# Editing a minibinder against a phosphoesterase from Alkaliphilus

Target sequence: MKIGVIGDSHQVYQNIKAAMENLKDVELIIHTGDHYEDLVFIRRTYNIEAIGVKGNCDYTGEDEIITTINGRNFFICHGDHYNVKFNLFDLYNKAKELRADVAIFGHTHIPFNRIEGNILFINPGSISYPRGSSSKCCCILELGRDINVKHMTI

Starting binder: QREYTFIELFRLFSRFRFEERERNGDDDGYVLFTLSDFEALLAEPGPEARAAFARFLEYLRRQ

Structure prediction before any mutation:
């Protein structure tokens, strides 16, 4: 099962289109917020299953999603409520409390892919306004026996 | 002299580093800081990490 992860797209539709060229074969899109309307655009334009959360710039959408995907517990948030710009401590504690296998967040505009305390933490970066000397990017999760994560420049 | 737990030091140091970088306008090479990163820095600090710790200790002293 392949999942596309996009975040911090900030209504730059040309960049959303470029990202979707790299995500044609995914079965699900996860959007980490900023802006929630970009999720609606993706769902409508590409006729693809898509879920997402609101970010700090959004007025609508769910704050968090806690769900099981392919037998793994996913925790999805924007990350602003967990101070992810400073460190991952609060996010880690919440993910641990929820017994998440995968925690997906945004907000920093910086791609991230690491295991901390047996939880896989993923940030897709920003397809529009990257920070920390990163490139415009998104990522694919491939769920099999293991979870493979690939960040892709757009 | 206040005692800090390891977790408190991690939280204070990571916030100190973020604020320092924002103040300097330095966005190059920014890497999201984790507890594992802090443990590794303490175990084998390089010259930049030692300098950052020195500035951090001075920051704590003023608190």

All structures here are predicted, and each effect on binding is judged from how the modelled interface scores rather than from experiment.

## F18→I

The first mutant, F18→I, underperforms the starting binder in silico. In the binder's first helix, F18 rests against target K85 and F86. The mutant cannot be placed confidently on the target, perhaps because a short, branched isoleucine covers that surface less well than a ring. The starting binder remains the parent, the design that receives the next edits.

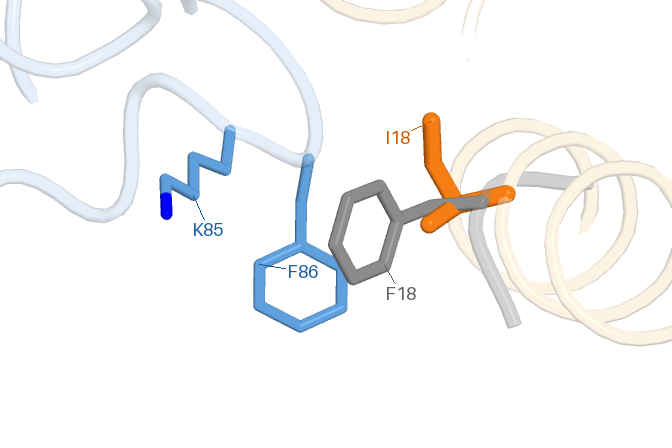
F18→I beside target K85 and F86, with the old side chain gray, the new one orange and target residues blue. Dashes in these pictures mark polar contacts in a single prediction; the text follows the consensus of the predictions, so the two can differ.

## R11→M + L32→M + D37→L

This combination is a predicted loss. In the parent, helix residues R11 and D37 form salt bridges with target D90 and R114, while loop residue L32 nestles against target L88, F105 and F112. Removing both charges is a plausible cost, but the mutant has no reliable pose and no edit is isolated.

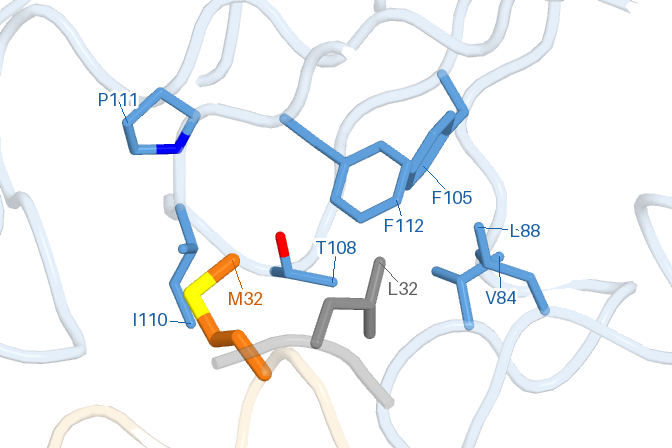
L32→M, overlaid on the parent's pose, near target L88, F105 and F112.

## R15→A + F18→M + L32→Y + F33→Y

By the score, this mutant is inferior. Binder R15 and F18 normally lean on target F86, and F33 only grazes it. The edits trim the helix side chains and bring hydroxyl groups toward a largely nonpolar patch. Either could hurt, and the pose is too uncertain to say which.

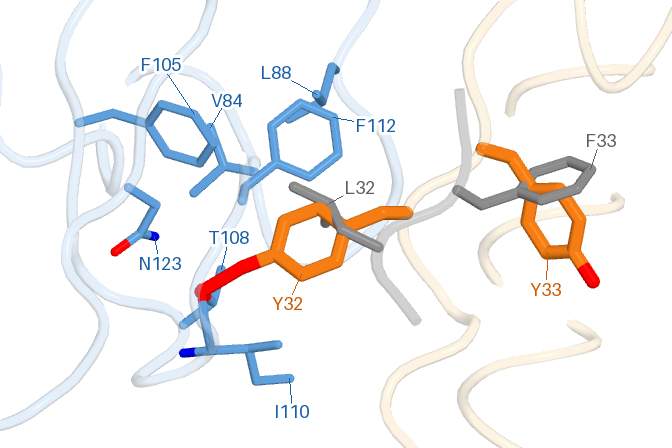
L32→Y and F33→Y near target L88, F105 and F112.

## I7→F + R11→Q + S14→Y + F33→H

Together these edits underperform in silico. Binder I7 and R11 lie against target F89, and the small S14 hydrogen-bonds to target N87. Larger rings might crowd this face, and glutamine cannot keep the salt bridge to target D90, though no dependable pose emerges to check either idea.

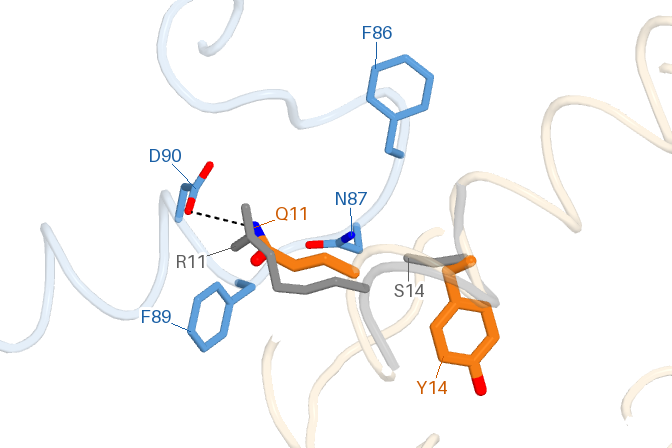
R11→Q and S14→Y near target F86, N87, F89 and D90.

## Y30→F

Y30→F scores about level with the parent, which is retained. The loop tyrosine hydrogen-bonds to the backbone of target K85 and touches target I110, whereas phenylalanine, lacking the hydroxyl, makes no lasting contact. Those interactions appear dispensable.

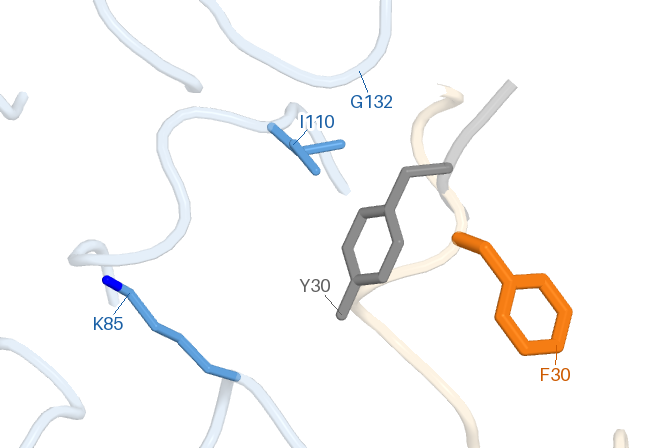
Y30→F near target K85, I110 and G132.

## F33→M

F33→M is a predicted gain and becomes the parent. Where the loop phenylalanine only brushes target F86, N87 and L88, methionine settles against target L88, Y92, F112, R114, E116 and F121. A flexible nonpolar chain may fit where a rigid ring cannot.

The pose also shifts. Binder V31 meets target L88 and F112, while binder Y30 loses its contacts, so the benefit may extend beyond one side chain.

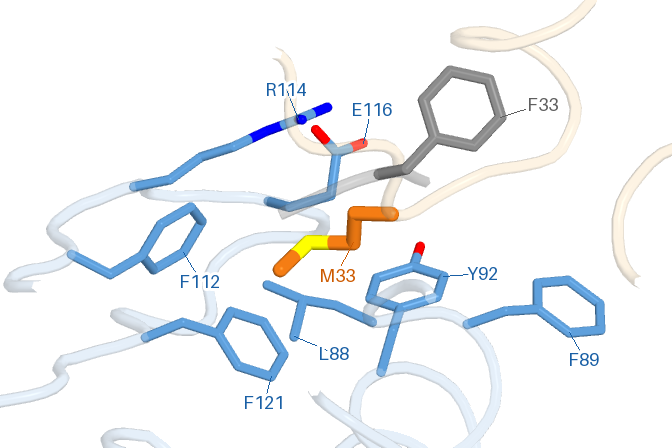
F33→M near target L88, Y92, F112 and F121, with the old binder overlaid on the new pose.

## R15→T + F18→Y + L35→F

This mutant is far inferior by the score. In the parent, R15 and F18 cover target F86, and L35, in the second helix, touches target F89. Threonine is shorter and less suited to a helix, and phenylalanine needs more room than leucine. Without a trustworthy pose, the responsibility cannot be divided.

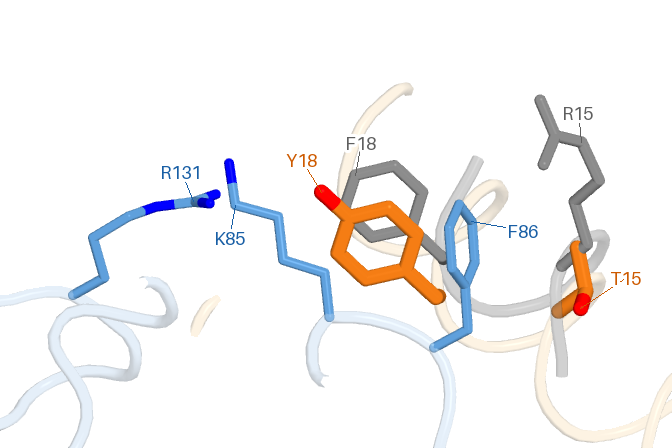
F18→Y and R15→T near target K85, F86 and R131.

## F10→V + R11→P + L32→F + T34→E

A large predicted loss follows these edits, and the model finds no convincing placement. Binder F10 and R11 normally pack against target F89. Valine offers less surface, while proline removes the charge facing target D90 and tends to disrupt a helix. In the loop, T34→E may also put a negative charge beside target E116.

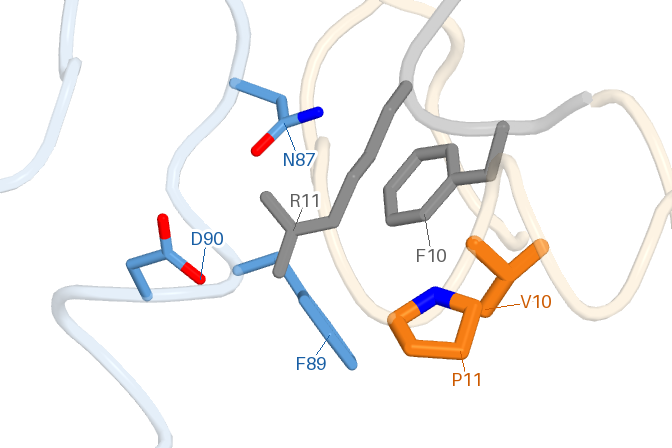
R11→P and F10→V, overlaid on the parent's pose, near target N87, F89 and D90.

## R11→K + F18→Y + D27→E + L32→P

This mutant outperforms the parent in silico, and all its edits carry forward. The helix substitutions preserve their roles: K11 still pairs with target D90, and Y18 still lies against target K85 and F86. Tyrosine at 18 is therefore tolerated, at least in this setting.

The loop rearranges as the pose shifts. Proline cannot donate a backbone hydrogen bond, and binder position 32 exchanges its bond with target L88 for packing on V84 and K85. Binder E27 has no stable partner, while binder D28 replaces E22 in pairing with target R131. No single edit can be credited.

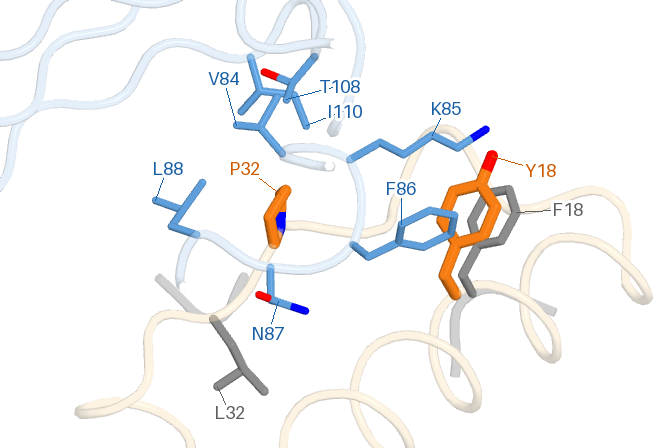
L32→P and F18→Y near target V84, K85 and F86, with the old binder overlaid on the new pose.

## P32→L

Restoring leucine with P32→L is a predicted loss. The side chain trades target V84 and K85 for N87, F105 and F112, a seemingly good nonpolar match. However, binder D28 loses its hold on target R131 and G132, which may outweigh that packing and the return of binder E22 to R131.

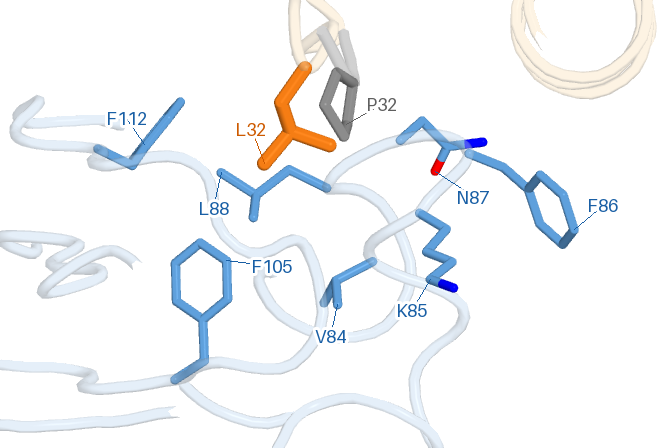
P32→L near target V84, K85, N87, F105 and F112.

## K11→I

K11→I underperforms in silico. Isoleucine still touches target F89 but cannot form the salt bridge to target D90. The helix position seems to need what arginine and lysine share: a nonpolar stem for the ring and a positive tip for the carboxylate.

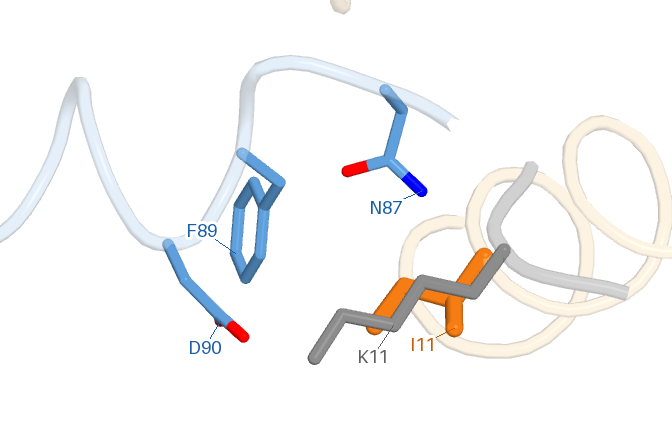
K11→I near target N87, F89 and D90.

## Y30→L

Predicted binding is essentially unchanged by Y30→L, and the parent stays. The tyrosine now packs on target F86 and hydrogen-bonds to its backbone, whereas leucine only skims target I110. New contacts, including a backbone hydrogen bond between binder M33 and target F86, may compensate.

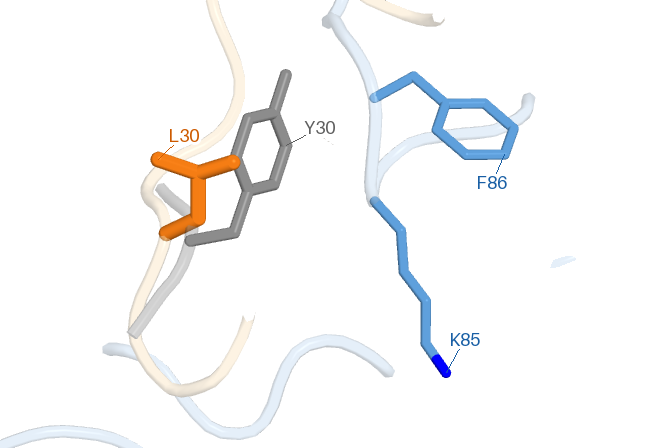
Y30→L near target K85 and F86.

## Y30→L + V31→Q + P32→L

Combined, these loop edits are superior by the score and form the new parent. Binder L30 and Q31 make only glancing contact, but L32 spreads across target V84, N87, L88, F105 and F112. Binder E22 and E27 take over target R131 from D28, and E27 also hydrogen-bonds to the backbone of target G132.

On the same parent, Y30→L alone is neutral and P32→L alone is a predicted loss. The gain thus seems to come from V31→Q, which is never tested alone, or from the way the edits reshape the loop together.

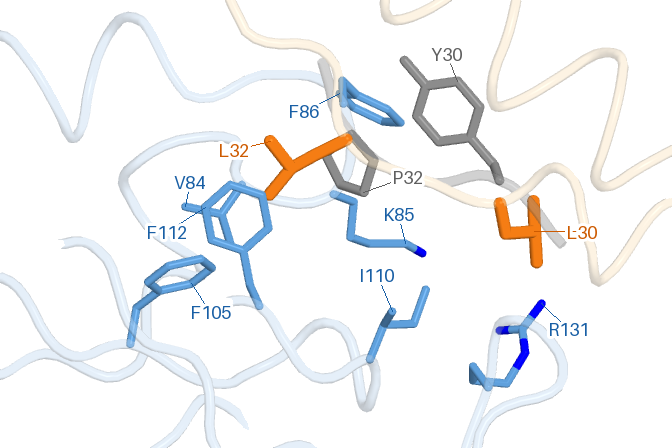
P32→L and Y30→L near target V84, F86, F105, I110 and F112.

## K11→R + E27→D + D28→E + L32→I

Conservative as they look, these edits bring a large predicted loss. Binder R11 and D27 keep the salt bridges to target D90 and R131, and I32 touches the same residues as leucine. Binder E28 lacks the hydrogen bond to target S133, and binder M33 loses its backbone bond to target F86. These differences hardly explain so steep a drop.

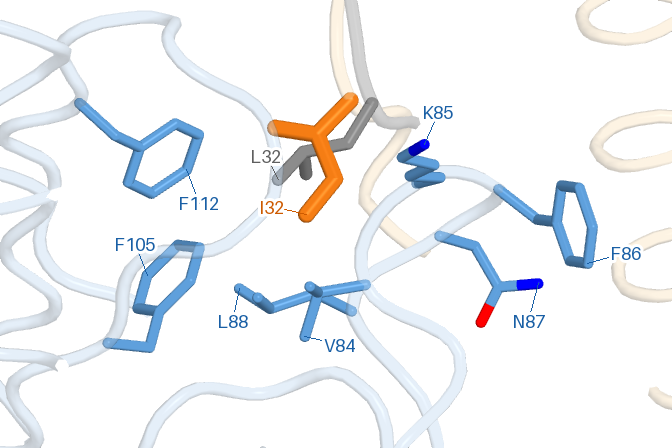
L32→I near target V84, L88, F105 and F112.

## F10→M + E19→A + L32→P

The score rates this mutant inferior. In the first helix, M10 keeps phenylalanine's contacts with target N87 and F89, and E19 has little contact to lose. Proline at 32 gives up target V84 and F105, while binder E22 and E27 release target R131. The loop is a plausible culprit, although proline belongs to an earlier predicted gain, so its effect probably depends on its neighbors.

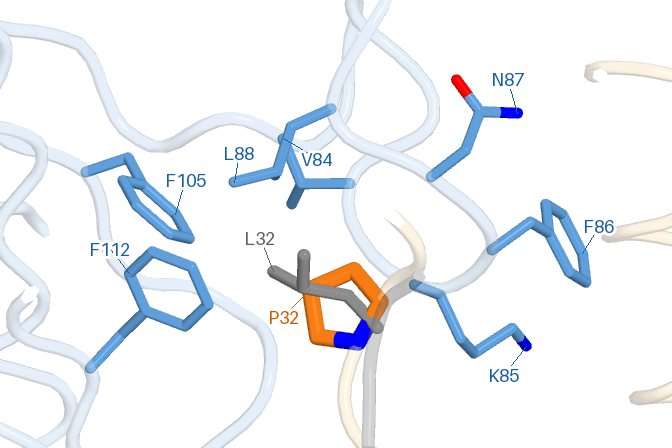
L32→P near target V84, L88, F105 and F112.

## E27→D

On its own, E27→D underperforms the parent in silico. Aspartate keeps the links to target R131 and G132 and adds a hydrogen bond to the backbone of target S133. Yet the backbone bond between binder M33 and target F86 disappears, as in the previous mutant carrying this edit. The shorter side chain may pull the loop out of position.

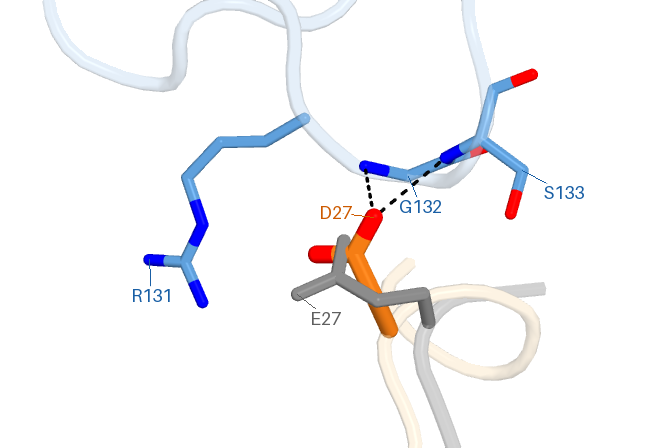
E27→D near target R131, G132 and S133.

## The final design and what the predictions favor

The best design is the Y30→L + V31→Q + P32→L mutant. It is far superior to the starting binder by the score and has a confidently modelled interface. Overall it carries R11→K + F18→Y + D27→E + Y30→L + V31→Q + F33→M, with leucine back at position 32.

Final binder: QREYTFIELFKLFSRFRYEERERNGDEDGLQLMTLSDFEALLAEPGPEARAAFARFLEYLRRQ

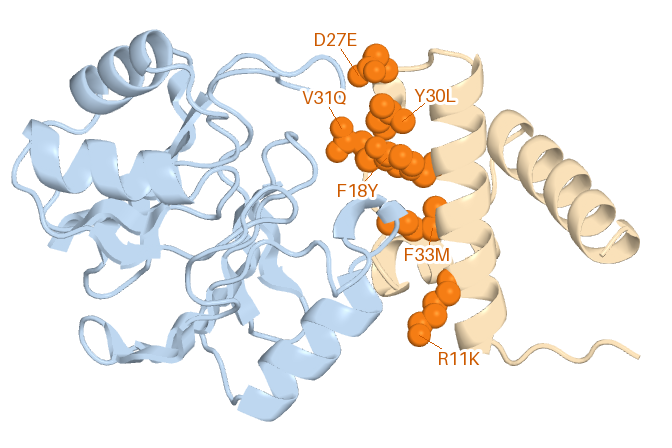
The final complex, with the target pale blue, the binder pale orange and side chains that differ from the start as orange spheres.

Along the binder's first helix, the predictions favor an aromatic ring at 18 against target K85 and F86, and a long, positive side chain at 11 spanning target F89 and D90. Binder I7 and F10 add nonpolar packing on F89, and S14 hydrogen-bonds to target N87, though none is tested alone.

In the loop, they favor methionine at 33, whose backbone finally pairs with target F86 and L88. Given suitable neighbors, leucine at 32 fills the nonpolar patch around target V84, F105 and F112. Position 30 is permissive.

At the edges, acidic binder residues meet target arginines: E22 and E27 pair with R131, and D37 with R114. Binder T34 and S36 hydrogen-bond to target E116.

The predictions argue against isoleucine at 11 or 18, against shortening E27 in the final loop, and probably against proline within the first helix. They also caution against assuming that a loop edit will behave the same way once its neighbors change.